# Designing a minibinder against a bacterial DUF4440 protein

The starting design is an 87-residue minibinder that lays its helix against a bacterial DUF4440 domain-containing protein, with loops and a strand adding contacts alongside.

Target: MTNHEVFTHTKTDLRPVLEELRRREPIFHTPEFGTTLADFEKVTAPEYWEVGASGRRYSREFILHTLVRNPPADAASAGWQSYDHGLRRLGPDTYLFTYTLRQAERLTRRATIWQTTSEGWRILYHQGTVVSANEDDTVPPRQELEKSFPSGWFQDE

Starting binder: MRAEVTSADREVMPVYDRNGNVKAYLVVTTFYDEDGRIVGFEVVTLDPDGNVLDRDRIEYSADARPTYYQLQQAVDDLILKALRRVQ

The two are predicted to dock like this:
Amino acid sequence: MTNHEVFTHTKTDLRPVLEELRRREPIFHTPEFGTTLADFEKVTAPEYWEVGASGRRYSREFILHTLVRNPPADAASAGWQSYDHGLRRLGPDTYLFTYTLRQAERLTRRATIWQTTSEGWRILYHQGTVVSANEDDTVPPRQELEKSFPSGWFQDE
Amino acid sequence: MRAEVTSADREVMPVYDRNGNVKAYLVVTTFYDEDGRIVGFEVVTLDPDGNVLDRDRIEYSADARPTYYQLQQAVDDLILKALRRVQ
Repeated sequence: MTNHEVFTHTKTDLRPVLEELRRREPIFHTPEFGTTLADFEKVTAPEYWEVGASGRRYSREFILHTLVRNPPADAASAGWQSYDHGLRRLGPDTYLFTYTLRQAERLTRRATIWQTTSEGWRILYHQGTVVSANEDDTVPPRQELEKSFPSGWFQDE
Repeated sequence: MRAEVTSADREVMPVYDRNGNVKAYLVVTTFYDEDGRIVGFEVVTLDPDGNVLDRDRIEYSADARPTYYQLQQAVDDLILKALRRVQ
């Protein structure tokens, strides 16, 4: 058994929503987000915020200001790839969308909380975490794990 | 040609040890030009008493037009580099 067998299955009845959100991700970098401040305000909830790969928190105000002044590249034109897509319903109009994103040599795990409204989709929260390819794909041998933990952690049962 | 910096914003990020004590502070500065575009970042690492341990900066030339993604990656990389140095 290995930790990297984490499941991201989407229930069959949610697959239409999955396909809608796949077209919108990565956030801000697809045509569905538009290009103007008004466009970005429409697709972000008033309380939107995000966490970057370093753990830095970004306010809605900072993000919108930056998007307008330093526009996002189109993800498709930049050759970015996404996979491991998973969608879970969190409430009547609220969904958790997760995926892996490759941006050139950088690999990240992404989570976005999406909300449907009478006026369309908007995001509530986004977080990205950098993945080290070496550390993501392997579990250390037991000997290495025991060096990293207190004595007796891996006791024989 | 260097971009002209006309304003800056700063954020302080405390770094904690495993006991919850402050081990360092990262002072993250964002530099702006007159049009409000981001033209650079700086991360200064301070010890708990406020002494400078490290300083790292990225600057964009006046002709550069970094995208939103490139800016996020750059500042995140500076912060991650500083975090590794305080290990």

Binder Y68 sits among target I63, T66, L67 and P72. Further along the helix, D76 meets the target's G52–S54 turn and D77 pairs with target R106, while E11 and M13 on the first strand reach target R56. All structures here are predictions, and effects on binding are computed from them rather than measured.

Each candidate is made from the best design so far, called the reference, and compared with it.

## The helix and the loop leading into it

Candidate 1. Binder D54, on the fourth strand, has no stable target contact, and D77 forms a salt bridge with target R106. What do D54S and D77E do together?

Result: Predicted binding is essentially unchanged, and the reference stays. The pose shifts, but E77 keeps the salt bridge, suggesting that either acid can serve.

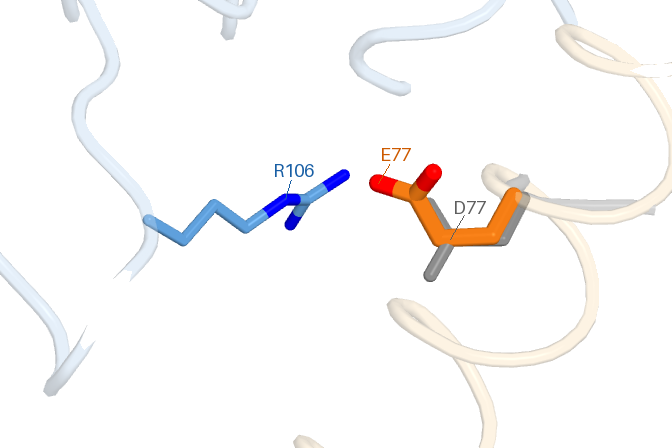
D77E beside target R106, with the old side chain gray, the new one orange and the target blue. The close-ups each come from a single predicted structure, whose polar contacts are dashed; only those that persist from model to model count as bonds in the text.

Candidate 2. Binder T67, just before the helix, grazes target N70, P71 and A73. How does T67D fare?

Result: The predicted effect is neutral, so the mutation is not kept. D67 rests against target P72 and A73 and hydrogen-bonds to the A73 backbone. Neighboring Y68 loses its backbone bond to target P71, which may offset the gain.

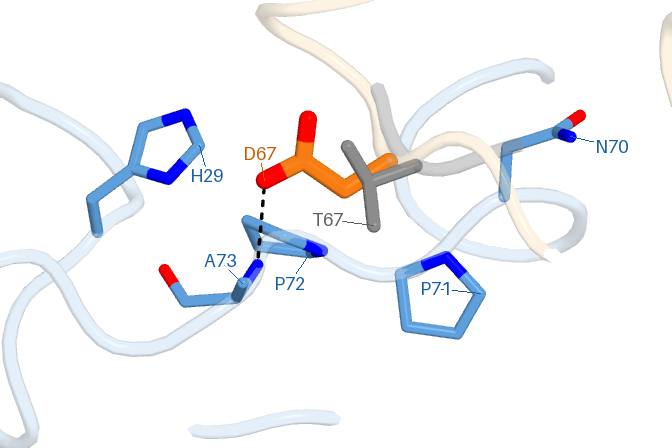
T67D with target H29 and N70–A73.

Candidate 3. Binder Y69, early in the helix, lies against target W80 and Q103. What follows from Y69S?

Result: The modelled interface improves, and this becomes the reference. S69 touches only W80, while binder I38 and Y68 lose contact with target F62 and H29, respectively. These losses do not explain the gain; perhaps the tyrosine fits awkwardly.

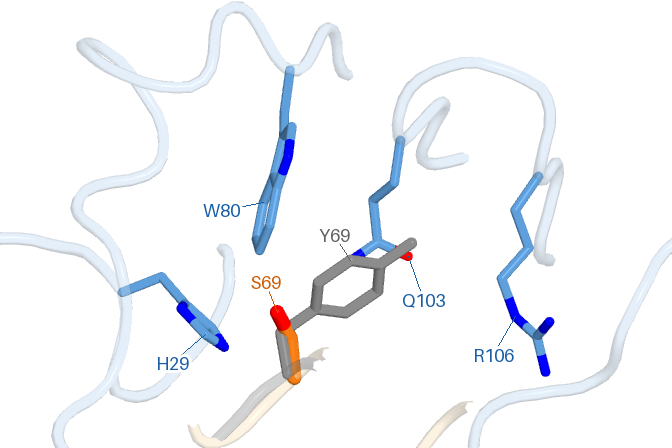
Y69S with target H29, W80, Q103 and R106.

Candidate 4. Binder Y68 hydrogen-bonds to target E50 from its largely nonpolar niche, and S69 touches target W80. What happens with Y68F and S69Y?

Result: The candidate is inferior by the score and is dropped. F68 keeps the packing but lacks the hydroxyl for E50, and Y69 regains target Q103. Undoing the favorable Y69S could account for the decline, so the hydroxyl's value remains uncertain.

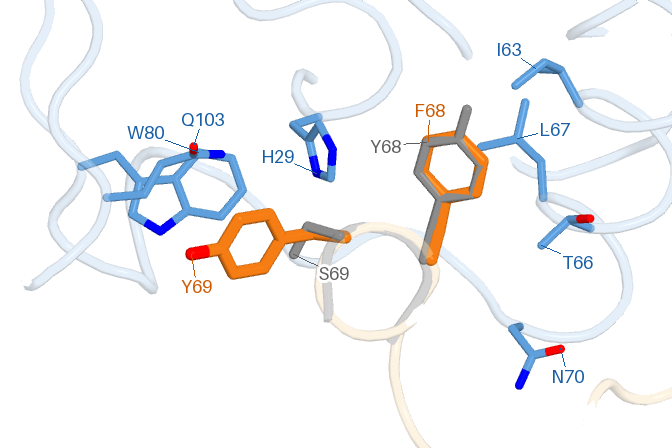
Y68F and S69Y with target I63, T66, L67, W80 and Q103.

Candidate 5. The ring of binder Y68 contacts target I63, T66, L67 and P72, with its hydroxyl bonded to E50. What does Y68E do?

Result: Predicted binding is greatly reduced, and Y68 stays. The variant cannot be placed reliably, so its contacts are unknown. Glutamate probably suffers both from losing the ring's packing and from bringing negative charge near target E50.

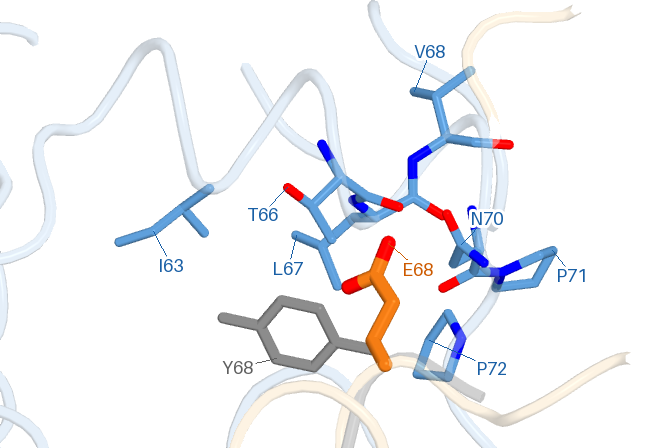
Y68E laid onto the reference pose, with target I63, T66, L67 and P72.

## The helix along target R106 and S54

Candidate 6. Binder Q73 leans on target R106, the salt-bridge partner of D77. What is the effect of Q73Y with D77Q?

Result: The pair is expected to reduce affinity and is set aside. Y73 still touches R106, but Q77 has no lasting contact, and binder D76 loses its contact with target G52 and its hydrogen bond to Y58. The missing charge is a plausible cause, though neither mutation is tested alone.

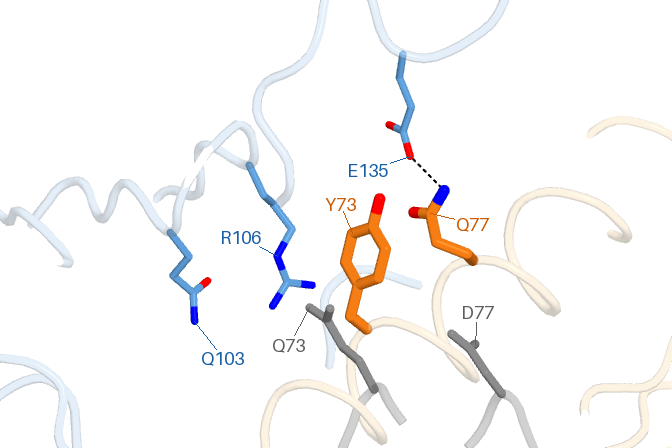
Q73Y and D77Q with target Q103, R106 and E135.

Candidate 7. Binder I79 rests on target S54 and R56. How does I79A compare?

Result: The modelled interface deteriorates, so I79 is retained. Alanine only brushes S54 and no longer reaches R56. Binder L80 picks up target A53, apparently too little to replace the isoleucine's packing.

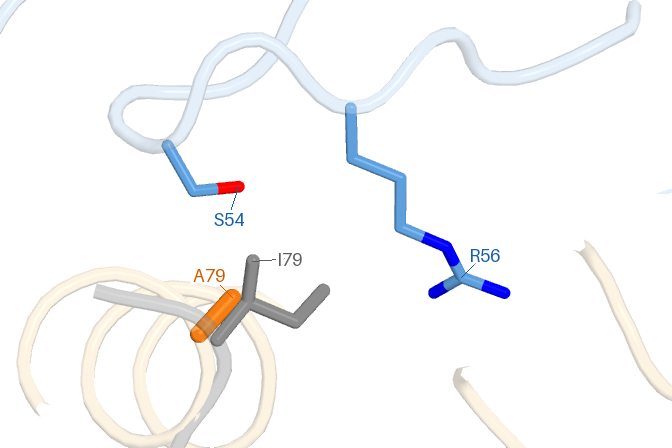
I79A with target S54 and R56.

## The sheet and the loop before the helix

Candidate 8. Binder T30, on the second strand, just reaches target R56, and T67 skims target N70, P71 and A73. What comes of T30D plus T67D?

Result: Predicted binding is improved, and both mutations enter the reference. D30 forms a salt bridge with R56, joining binder E11, and I38 regains target F62. D67 again bonds to the A73 backbone as Y68 loses its bond to target P71. Since T67D alone is neutral in candidate 2, the salt bridge is the likelier cause, although that comparison predates Y69S.

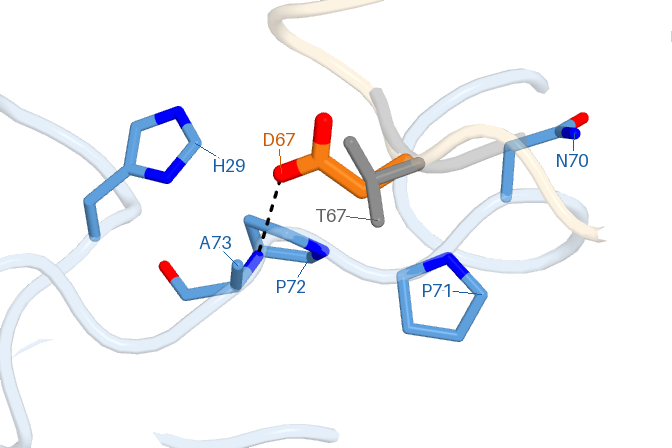
T67D, one of the two mutations, with target H29 and N70–A73.

## The middle of the helix

Candidate 9. Binder Q72 hydrogen-bonds to target E50, while Q73 bonds to target Q103 and touches R106. What do Q72R and Q73N bring?

Result: The candidate is superior by the score and becomes the reference. R72 forms a salt bridge with E50, N73 hydrogen-bonds to R106, and both R72 and binder D76 pack against target Y58. Some packing elsewhere is lost, including binder R37 against target R69. The new polar pairings may outweigh this, but neither mutation can take sole credit.

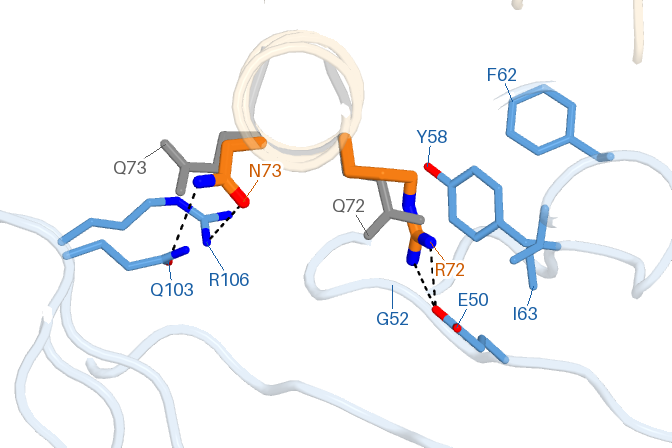
Q72R and Q73N with target E50, Y58, Q103 and R106.

Candidate 10. Binder L71 lies against target N70. Does L71V make a difference?

Result: The two designs are about level by the score, and L71 stays. Valine still touches N70, and binder Y68 regains contacts with target F28 and P71. A smaller nonpolar side chain seems sufficient here.

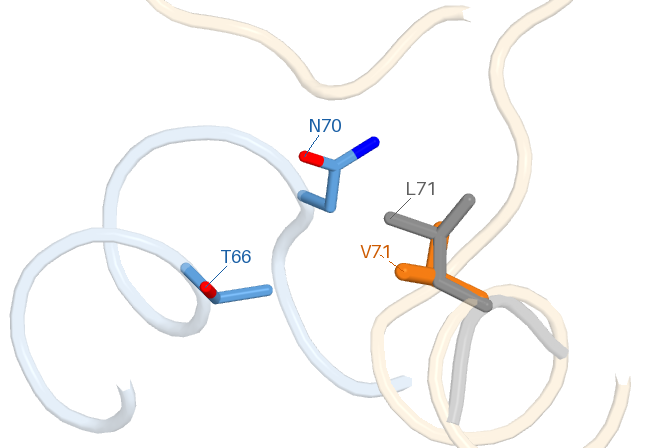
L71V with target T66 and N70.

Candidate 11. Binder N73 bonds to target R106, and D76 hydrogen-bonds to target S54, Y58 and the A53 backbone. How do N73Y and D76L fare?

Result: The predicted effect is strongly negative, and neither is kept. Y73 touches R106 without a hydrogen bond, and L76 contacts target A53, S54, R106 and V130 with none of the aspartate's bonds. The pose shifts, and binder D67 leaves target A73. Losing the D76 network is a likely cause, but Y73, also present in candidate 6, may share the blame.

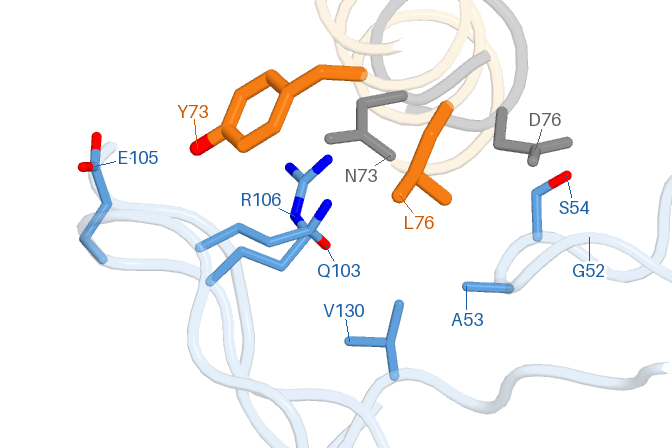
D76L and N73Y with target G52, A53, S54, R106 and V130.

## The helix end and a binder loop

Candidate 12. Binder L83, late in the helix, makes glancing contact with target S54. What does L83Q change?

Result: Predicted binding is about the same, and the reference stands. Q83 hydrogen-bonds to the S54 backbone, which may merely replace a bond to water.

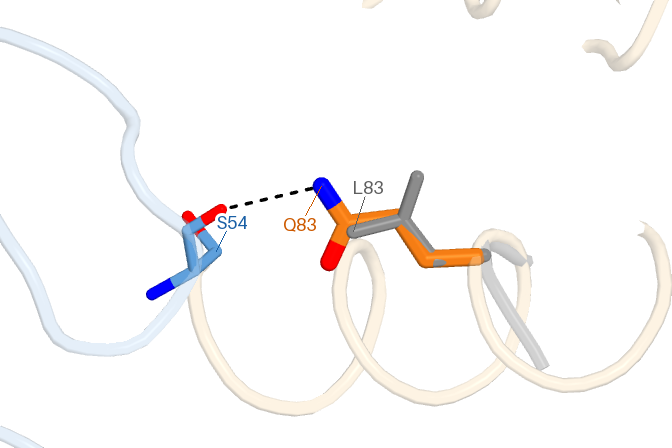
L83Q with target S54.

Candidate 13. Binder N21 sits in a loop without a persistent target contact. What is the effect of N21R?

Result: Affinity is expected to hold steady, and the mutation is not adopted. Arginine finds no partner either, which probably explains the indifference.

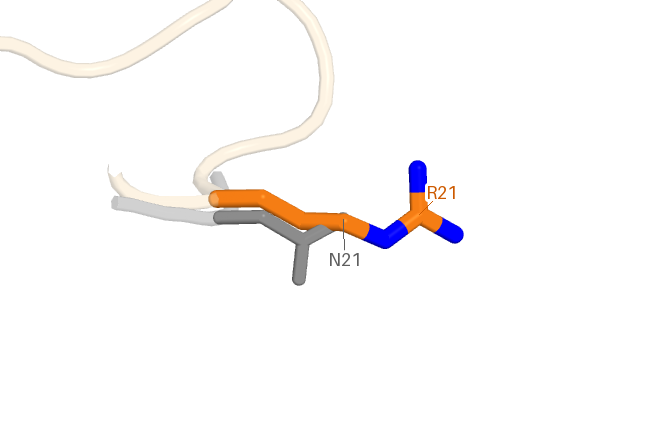
N21R, with no target residue near enough to draw.

## Binder loops and the contact with target E50

Candidate 14. Binder D67 bonds to the target A73 backbone, and R72 pairs with target E50 while touching Y58. What happens with D67T and R72M?

Result: The modelled interface is comparable, so D67 and R72 remain. The backbone bond and salt bridge disappear, but M72 packs against target Y58 and F62, and binder Y68 recovers target I63 and its bond to P71. These gains may compensate, and the salt bridge appears dispensable.

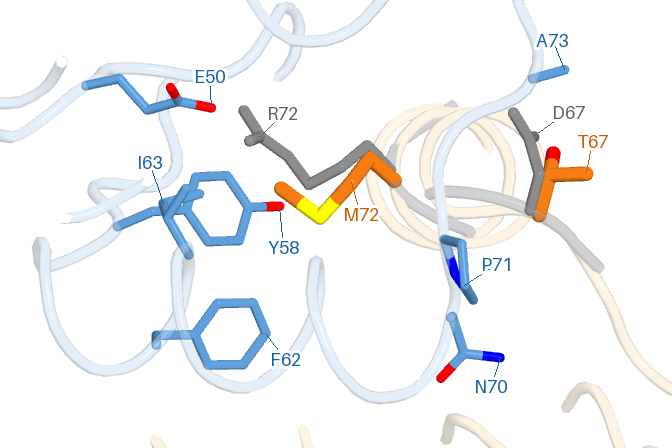
R72M and D67T with target E50, Y58, F62, P71 and A73.

Candidate 15. Binder loop residues E4 and P48 have no regular partners on the target. How do E4K and P48L compare?

Result: The predicted effect is negligible, and neither is carried forward. K4 and L48 also make no stable contact, consistent with the outcome.

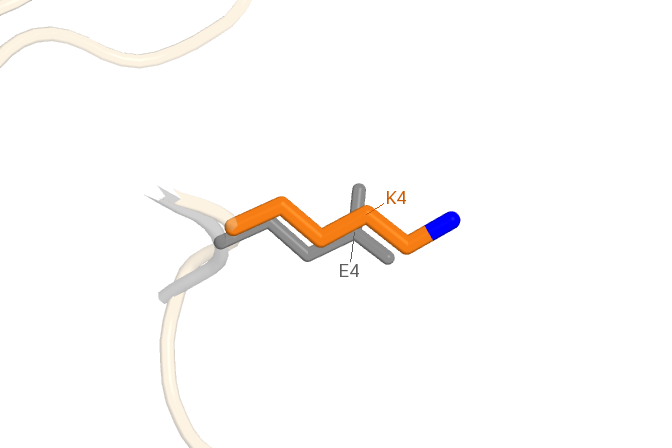
E4K, with no target residue near enough to draw.

## What this target wants from a binder

The best design is candidate 9, carrying T30D, T67D, Y69S, Q72R and Q73N. It is far superior to the start by the score, and its interface is predicted with confidence.

Final binder: MRAEVTSADREVMPVYDRNGNVKAYLVVTDFYDEDGRIVGFEVVTLDPDGNVLDRDRIEYSADARPDYSQLRNAVDDLILKALRRVQ

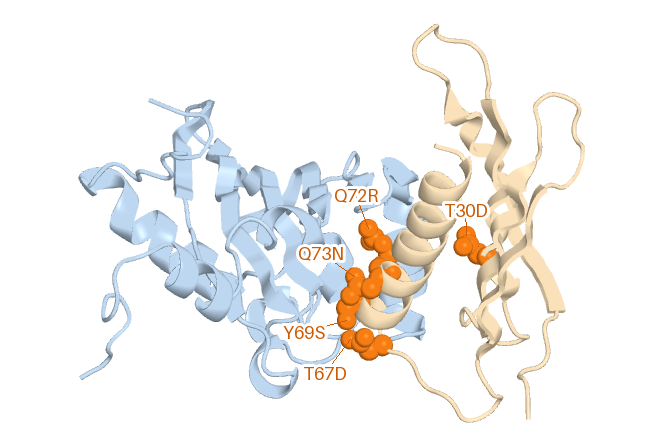
The final complex, with the target pale blue, the binder pale orange and side chains that differ from the start as orange spheres.

The predictions favor a binder helix with an aromatic ring at 68 against target T66, L67 and P72, an aspartate at 76 bonding to target A53, S54 and Y58, and a substantial nonpolar side chain at 79. Serine is preferred to tyrosine at 69. Acids at binder 30 and 77 appear to suit target R56 and R106, respectively. Binder R72 and N73 are favored as a pair, although methionine at 72 does about as well when combined with T67.

The predictions argue against glutamate at 68, alanine at 79, and tyrosine at 73 combined with loss of the acid at 76 or 77. Mutations away from the contact surface change little, and an added hydrogen bond does not by itself ensure better predicted binding.